Student: What chemical problem does this site pose? The target is thioredoxin from Liquorilactobacillus: MSKVKEISDTNFQEEISQGVNLIDFNAVWCPPCQMMKPILAHLSENPEFATVGFKSLDVDHSPAIAQQLQIQGIPTFILTKDGKIVDRITGFIPEPALAQRIKQYL

The starting binder is a nanobody: QVQLQESGGGLVQAGGSLRLSCKASGIIFSSYIMTWYRQAPGKERELVALIDTSGEPLTVDSVKGRFTISRDNVQNTVYLEMNNLKPEDTAVYYCNAANLRKRIQYWGQGTQVTVSS

A model of the two together, with the target as the first chain:
Amino acid sequence: MSKVKEISDTNFQEEISQGVNLIDFNAVWCPPCQMMKPILAHLSENPEFATVGFKSLDVDHSPAIAQQLQIQGIPTFILTKDGKIVDRITGFIPEPALAQRIKQYL
Amino acid sequence: QVQLQESGGGLVQAGGSLRLSCKASGIIFSSYIMTWYRQAPGKERELVALIDTSGEPLTVDSVKGRFTISRDNVQNTVYLEMNNLKPEDTAVYYCNAANLRKRIQYWGQGTQVTVSS
């Protein structure tokens, strides 16, 4: 069962406040975003990343955080640790590469 | 004004090959992500492969190793080479052009691929 949580402008700060979080900034109509969805679902179910918060934010429904973080392309993956941005990945990224990036901050 | 015209579909036996083409007019082709979708009868349209503006191809796992997407920015054409075809590949294949920055997309009318056993 996928553990990717949908979040929005209203709860973004709370959702990233503790631990390591990976936030997928995306849109429904976006083809490379669609290709990332099964990758994120699979990673969210991997016990190695059990302490990682996997989050999805739809930039069409929650434009304020996307503008604040200067999200200029989608998909964009923001990694946070205890409320601080530690990494940013723009564009499609294969599962092994994304897993490797997450591991750097565990 | 914008047109995406798919061609190359048809009937083929299992294990066979087809090459789909989609020619675009009315857009600045090199600025669009080109995507192939397919829709089998009674099923939802599903993404099969895409190729981004830098020419980087991506395919879904179910067709990886069998399907190859490529683009020719001089001819304004995207291709889908389909090898080792299976009956489950039977579908209408649709070409999609998307510009993520402009938040706009266009669809072709589709081309039928039928794979007989």
């Amino acid at each position: 069962m996928s553990k990717v949580k949908e979040i929005s402008d209203t709860n973004f700060q709370e959702e990233i406040s503790q631990g390591v979080n990976l936030i997928d900034f995306n849109a429904v109509w976006c083809p490379p975003c669609q290709m990332m969805k099964p990758i994120l679902a699979h990673l969210s179910e991997n016990p190695e990343f059990a302490t990682v918060g996997f989050k999805s934010l739809d930039v069409d429904h929650s434009p304020a955080i996307a503008q604040q973080l200067q999200i200029q392309g989608i998909p964009t993956f923001i990694l946070t640790k205890d409320g601080k941005i530690v990494d940013r990945i723009t564009g499609f990224i294969p599962e092994p590469a994304l897993a490797q990036r997450i591991k750097q901050y565990l | 004004q914008v047109q995406l015209q798919e061609s190359g579909g048809g009937l083929v036996q299992a294990g066979g090959s087809l090459r789909l083409s989609c020619k675009a007019s009315g857009i600045i082709f090199s600025s669009y992500i080109m995507t192939w979708y397919r829709q089998a009868p009674g099923k939802e349209r599903e993404l099969v492969a895409l190729i981004d503006t830098s020419g980087e191809p991506l395919t879904v796992d179910s067709v990886k190793g069998r399907f190859t997407i490529s683009r020719d920015n001089v001819q304004n054409t995207v291709y889908l080479e389909m090898n080792n075809l299976k009956p489950e590949d039977t579908a209408v294949y649709y070409c999609n052009a998307a510009n993520l920055r402009k938040r706009i997309q266009y669809w072709g009318q589709g081309t039928q691929v039928t794979v007989s056993s």

Tutor: The site is largely nonpolar, with few side chains available for hydrogen bonding, so a binder has to match its shape. The target's Trp29, Cys30, Pro31 and Pro32 form a ridge, with Gln34, Met35 and Phe92 nearby and a loop running from Ile71 to Ile74 alongside. Both chains are numbered sequentially, without antibody conventions. All structures and outcomes here are computed predictions of the interface, not measurements.

Student: With the starting nanobody as the reference, what does A98F do in the first trial?

Tutor: It ranks far worse. The binder's Ala98, in CDR3, rests against the target's Pro31, and with phenylalanine there the complex has no reliable predicted arrangement. The ring may be too large for the space its neighbours leave.

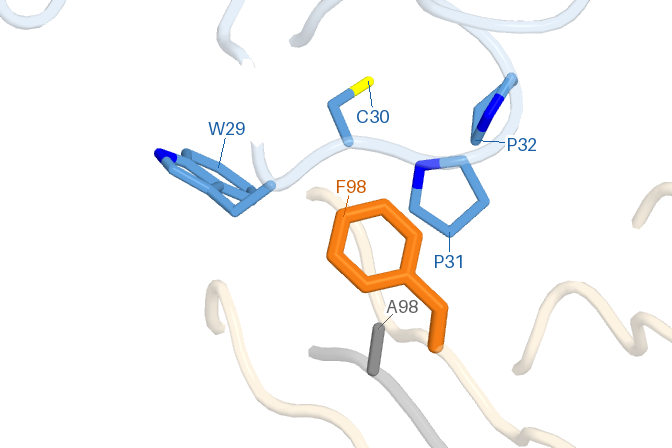
A98F near the target's Trp29, Cys30, Pro31 and Pro32, with the old side chain gray, the new one orange and target residues blue. Each close-up shows one of several predicted models, with close polar atoms joined by dashes; the description keeps to bonds found in a majority of the models.

Student: What about T35I, N96I, A98L and N99S together?

Tutor: That combination also ranks far worse. The binder's Thr35, in CDR1, and Ala98 meet the target's Pro31, while CDR3's Asn96 and Asn99 graze Pro31 and Trp29 respectively. The variant's placement is uncertain. Crowding around the proline is plausible, but no single mutation can be blamed.

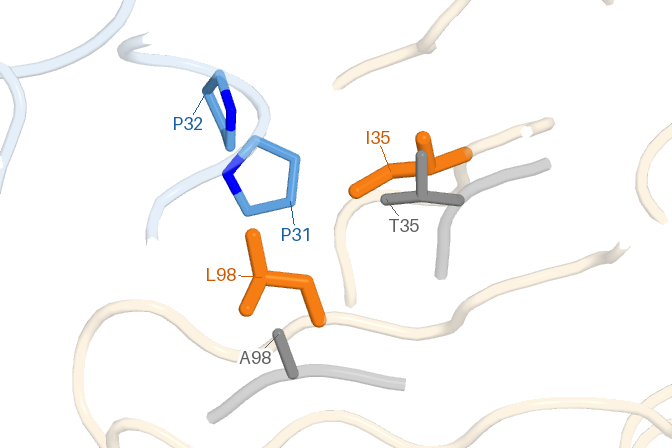
A98L and T35I beside the target's Pro31 and Pro32.

Student: And L100V?

Tutor: The ranking is about the same. In CDR3, Leu100 covers the target's Trp29, Cys30 and Pro32, whereas the shorter valine touches Trp29 and Ile74. One nonpolar fit seems to substitute for another, and the reference keeps leucine.

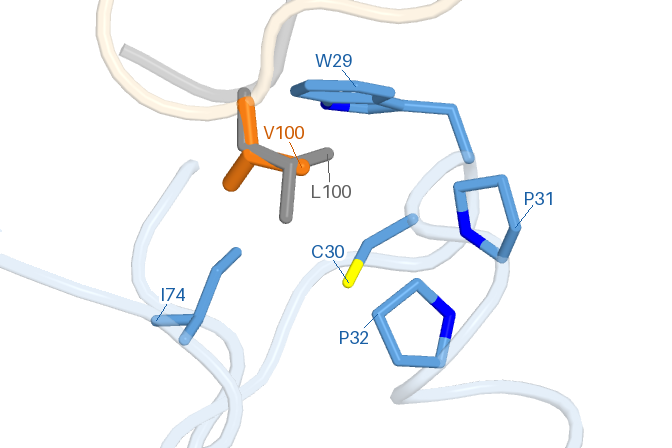
L100V with the target's Trp29, Cys30, Pro31, Pro32 and Ile74.

Student: How does R103G fare?

Tutor: It ranks worse. Arg103, also in CDR3, lies against the target's Trp29 and forms a salt bridge with its Asp60. Glycine has no side chain for either role and may loosen the loop, though the variant's position is too uncertain to tell.

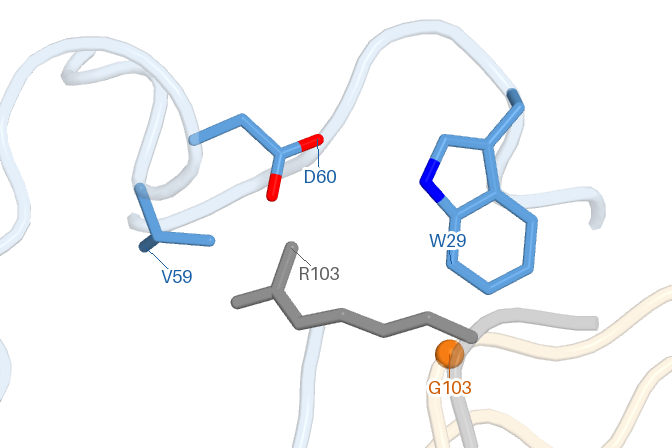
R103G near the target's Trp29, Val59 and Asp60.

Student: What if the mutation is R103F?

Tutor: That is predicted to diminish binding sharply. Phenylalanine could in principle lie against the target's Trp29, but it cannot pair with Asp60, and no dependable complex emerges. A rigid ring seems a poor substitute for arginine's flexible, charged chain here.

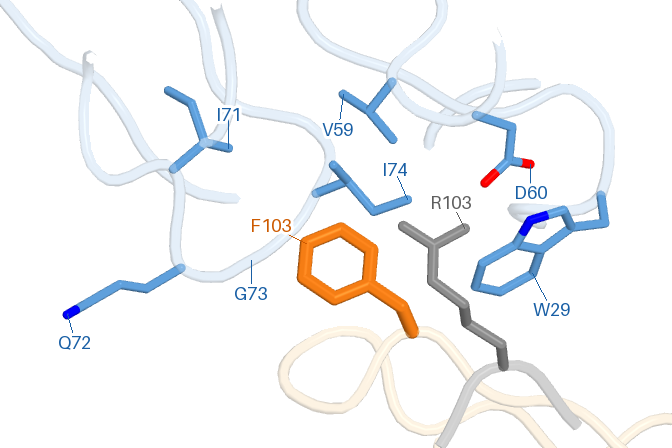
R103F with the target's Trp29, Val59, Asp60 and Ile71 through Ile74.

Student: What happens with L58N?

Tutor: It ranks better and becomes the reference. This CDR2 position touches the target's Met35 and Phe92 both before and after, so the contacts don't explain the gain. Perhaps a polar amide suits a spot that remains partly exposed to water.

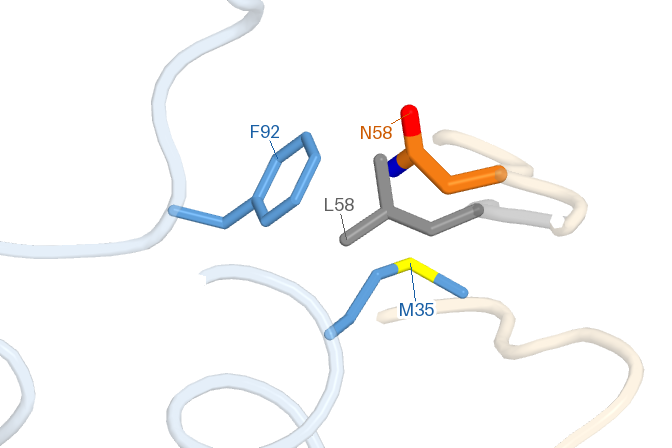
L58N beside the target's Met35 and Phe92.

Student: With Asn58 in place, how does A98F do?

Tutor: It ranks far worse than the reference. Where alanine met only the target's Pro31, phenylalanine spreads over Trp29, Cys30, Pro31 and Pro32. However, the binder's Leu100 loses its hold on Trp29, Cys30 and Pro32, suggesting that the two side chains compete for one surface.

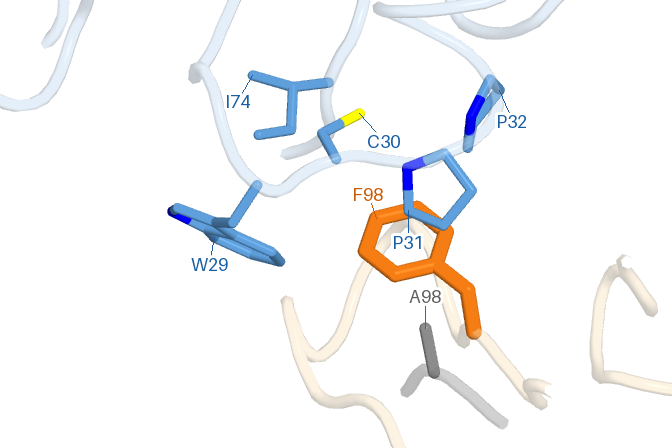
A98F with the target's Trp29, Cys30, Pro31, Pro32 and Ile74.

Student: And L100F?

Tutor: Predicted binding is greatly diminished. The binder's Leu100 sits over the target's Trp29, Cys30 and Pro32, and with phenylalanine the nanobody cannot be placed reliably. The broader ring may not fit the loop as it is arranged in this reference.

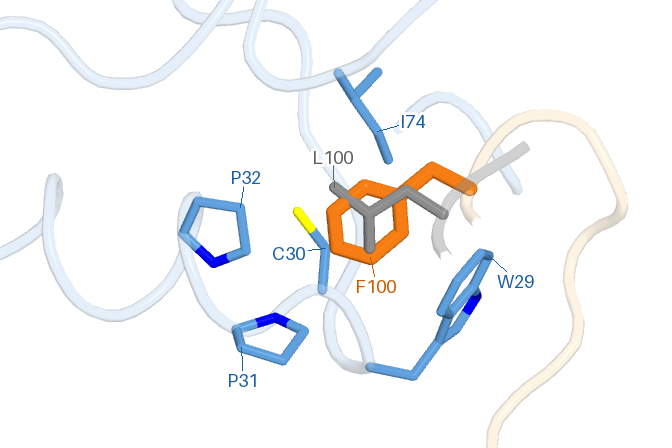
L100F near the target's Trp29, Cys30, Pro31, Pro32 and Ile74.

Student: What comes of T35E, N58P, L100Y and R103L?

Tutor: The set ranks far worse, with no trustworthy binding geometry. It puts a charge where the binder meets the target's Pro31, constrains the backbone near Met35, adds bulk by Trp29 and removes the partner of Asp60. Any of these could contribute.

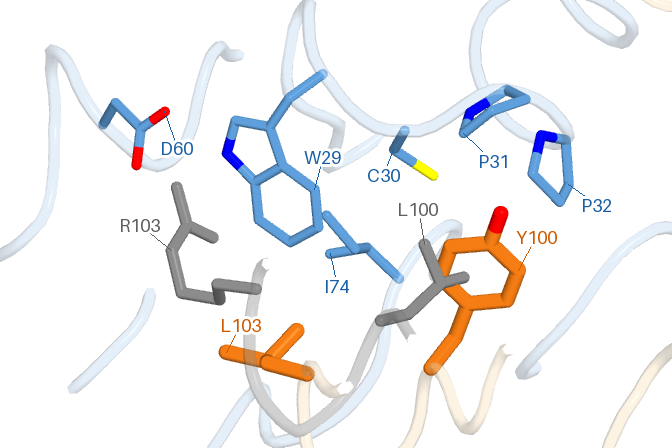
L100Y and R103L with the target's Trp29 through Pro32, Asp60 and Ile74.

Student: How about N58L, N96S, N99T and L100Y?

Tutor: These too rank far worse. They undo the favorable Asn58, alter two binder residues that skim the target's Pro31 and Trp29, and replace the leucine on the ridge with tyrosine. The resulting arrangement is uncertain, so their separate effects are unresolved.

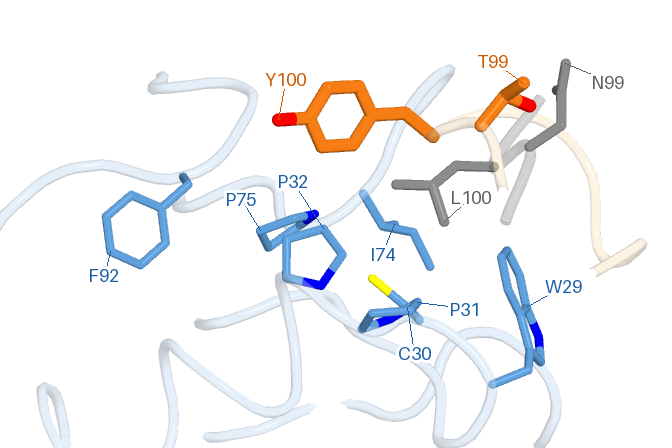
L100Y and N99T with the target's Trp29 through Pro32, Ile74, Pro75 and Phe92.

Student: What does T59L do?

Tutor: It leaves the ranking essentially unchanged. Threonine and leucine at this CDR2 position both only brush the target's Met35, so the extra nonpolar surface apparently finds little to cover. Thr59 stays.

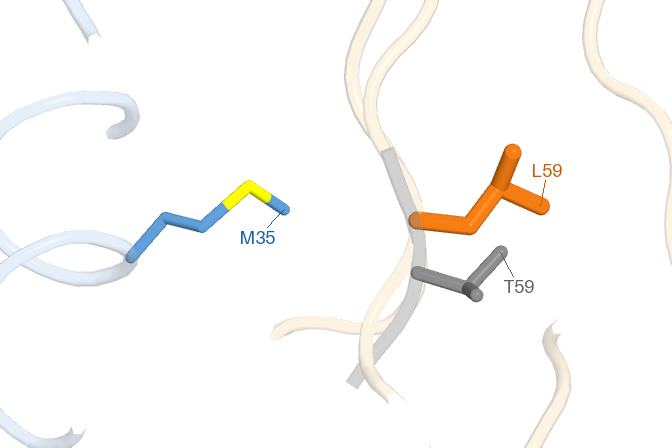
T59L near the target's Met35.

Student: And Q105L?

Tutor: This mutation is predicted to boost binding, and it joins Asn58 in the reference. Gln105, in CDR3, makes only glancing contact with the target's Trp29, while leucine settles against it. A hydrocarbon side chain probably shields the indole ring from water better than the amide does.

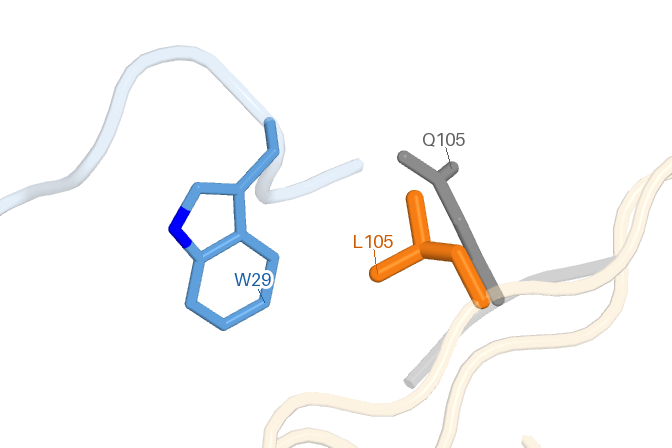
Q105L beside the target's Trp29.

Student: What is the result of A98P?

Tutor: It ranks far worse. The binder's alanine contacts the target's Pro31, but the proline variant has no well-defined placement. Proline restricts the backbone and removes an amide hydrogen, which could distort the base of CDR3.

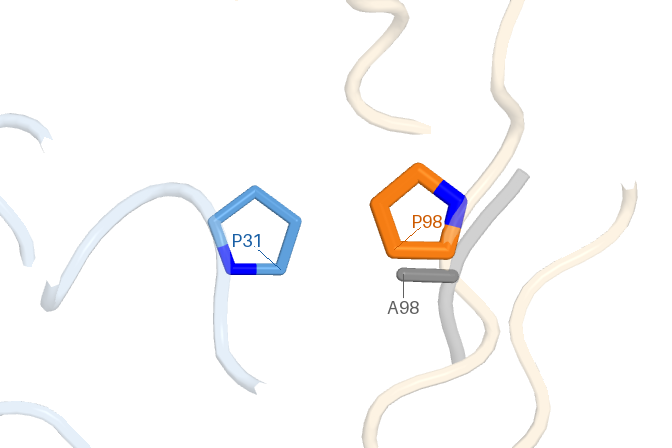
A98P near the target's Pro31.

Student: How does A98F fare alongside Leu105?

Tutor: Again it ranks far worse. Phenylalanine extends from the target's Pro31 across Trp29, Cys30 and Pro32, and the binder's Leu100 gives up those three for Ile74. That new contact apparently does not make up for the displacement.

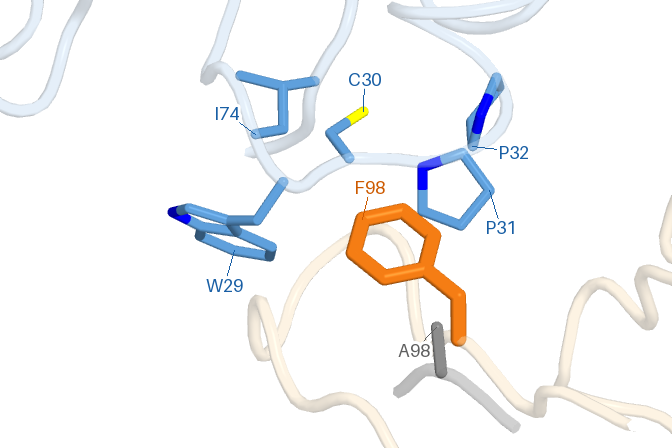
A98F with the target's Trp29, Cys30, Pro31, Pro32 and Ile74.

Student: What about I28T, I33S, N58L and L105N?

Tutor: Together they rank far worse, and the docking is unreliable. In CDR1, Ile28 has no consistent target contact, but Ile33 leans on the target's Pro32. Making positions 33 and 105 polar probably weakens the cover over Pro32 and Trp29, and Asn58 is lost too. The individual costs are unknown.

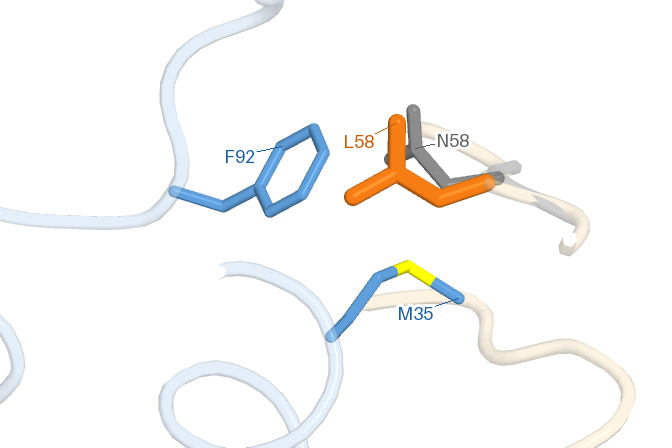
N58L by the target's Met35 and Phe92, with the variant laid onto the earlier design's pose.

Student: And A98F, L100F, K102L and I104V?

Tutor: This combination ranks better, and all four mutations enter the reference. The binder's Phe98 covers the target's Trp29, Cys30, Pro31, Pro32 and Ile74. Phe100 lies away from the ridge that leucine occupied, against Val59, Gln72, Gly73 and Ile74. Elsewhere in CDR3, position 102 still makes no lasting contact, Val104 now skims Trp29, and Leu105 gains Pro31. The binder's Leu50 loses Pro31, and Arg103 loses its salt bridge to Asp60.

Each phenylalanine ranked far worse alone. Together they appear to divide the surface, one taking the ridge and the other the neighbouring loop. That is an inference, since K102L and I104V may also help reshape CDR3.

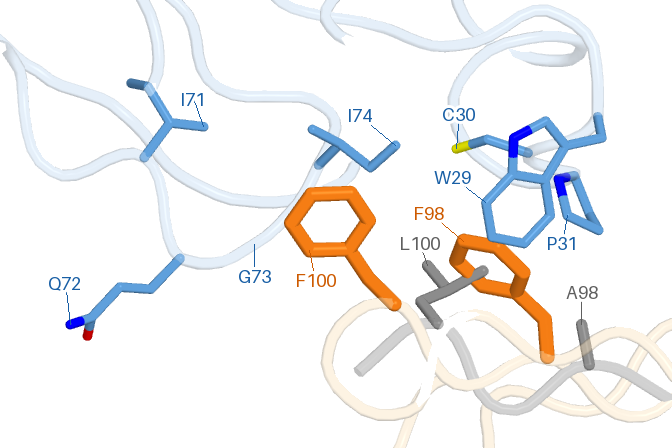
L100F and A98F with the target's Trp29, Cys30, Pro31 and Ile71 through Ile74.

Student: What does R101A do from there?

Tutor: It makes no appreciable difference to the ranking. Arg101, in CDR3, only grazes the target's Gln72, and alanine has no persistent contact. That touch seems to matter little, and the reference retains arginine.

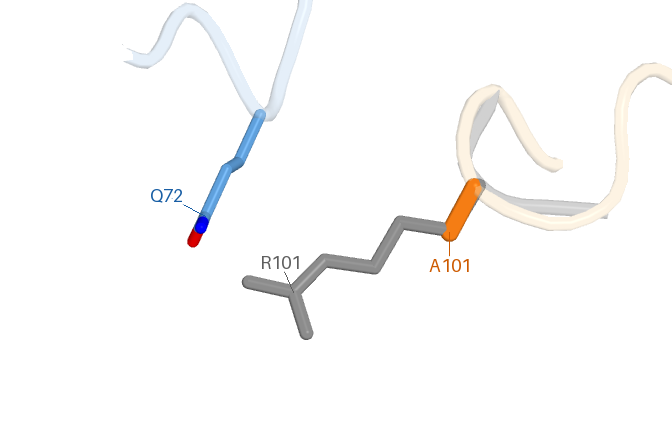
R101A near the target's Gln72.

Student: How do I33F, L50V, F98W and F100S fare?

Tutor: They rank far worse, leaving the complex poorly defined. The binder's positions 33 and 98 grow where they meet the target's ridge, Leu50 in CDR2 shrinks beside Pro32 and Met35, and serine removes the ring from Val59 and the Gln72 to Ile74 stretch. Both crowding and lost contact are possible.

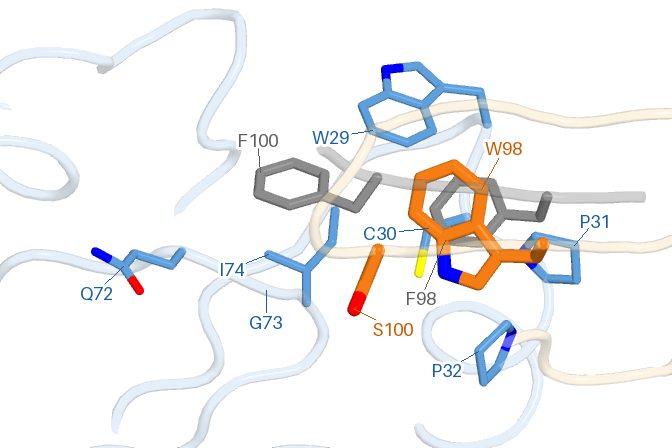
F98W and F100S with the target's Trp29 through Pro32 and Gln72 through Ile74.

Student: And F100L?

Tutor: Restoring leucine is predicted to diminish binding greatly. It keeps the target's Ile74 but misses Val59, Gln72 and Gly73. The binder's Ile33 also loses Pro32 and Phe98 loses Ile74, although Leu50 regains Pro31. This single mutation shows that Phe100 matters in this reference, probably because its ring spans a patch that leucine cannot.

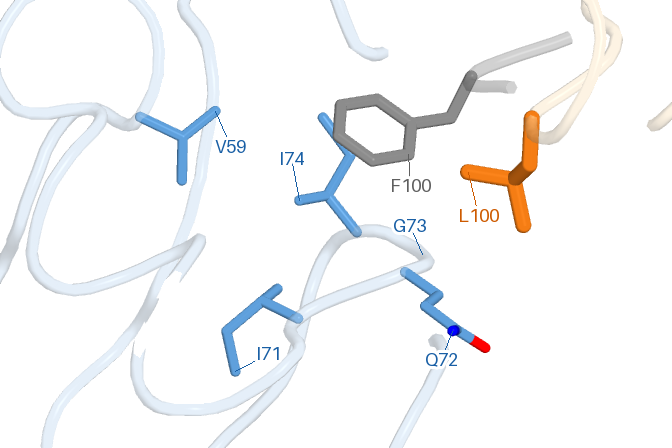
F100L with the target's Val59 and Ile71 through Ile74.

Student: Which design is best overall?

Tutor: The one carrying L58N, A98F, L100F, K102L, I104V and Q105L. It ranks far better than the start and has a confidently predicted interface: QVQLQESGGGLVQAGGSLRLSCKASGIIFSSYIMTWYRQAPGKERELVALIDTSGEPNTVDSVKGRFTISRDNVQNTVYLEMNNLKPEDTAVYYCNAFNFRLRVLYWGQGTQVTVSS

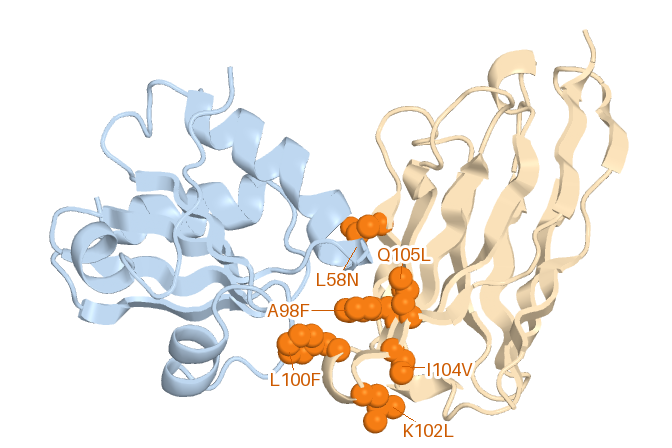
The final complex, with the target pale blue, the binder pale orange and side chains that differ from the start as orange spheres.

Student: So what does this target want from a binder?

Tutor: The predictions favor close nonpolar cover over its Trp29 to Pro32 ridge and the adjacent loop. The binder's Phe98 takes the ridge, Phe100 takes Val59 and Gln72 to Ile74, and Leu105 lies against Trp29 and Pro31. Arg103 also flanks Trp29, though its salt bridge is dispensable in the final arrangement.

Around them, the binder's Ile33, Thr35, Leu50 and framework Leu47 meet the prolines, and framework Tyr37 hydrogen bonds to the target's Gln34. None of these is varied alone, so their preferences are less certain. Beside the target's Met35 and Phe92, asparagine is favored over leucine at binder position 58, while the mutations at 59 and 101 change little.

The predictions argue against proline at 98, against glycine or phenylalanine at 103 in the starting loop, and against phenylalanine at either 98 or 100 without the other. They favor treating those two positions as a pair, with a separate patch of the target for each ring.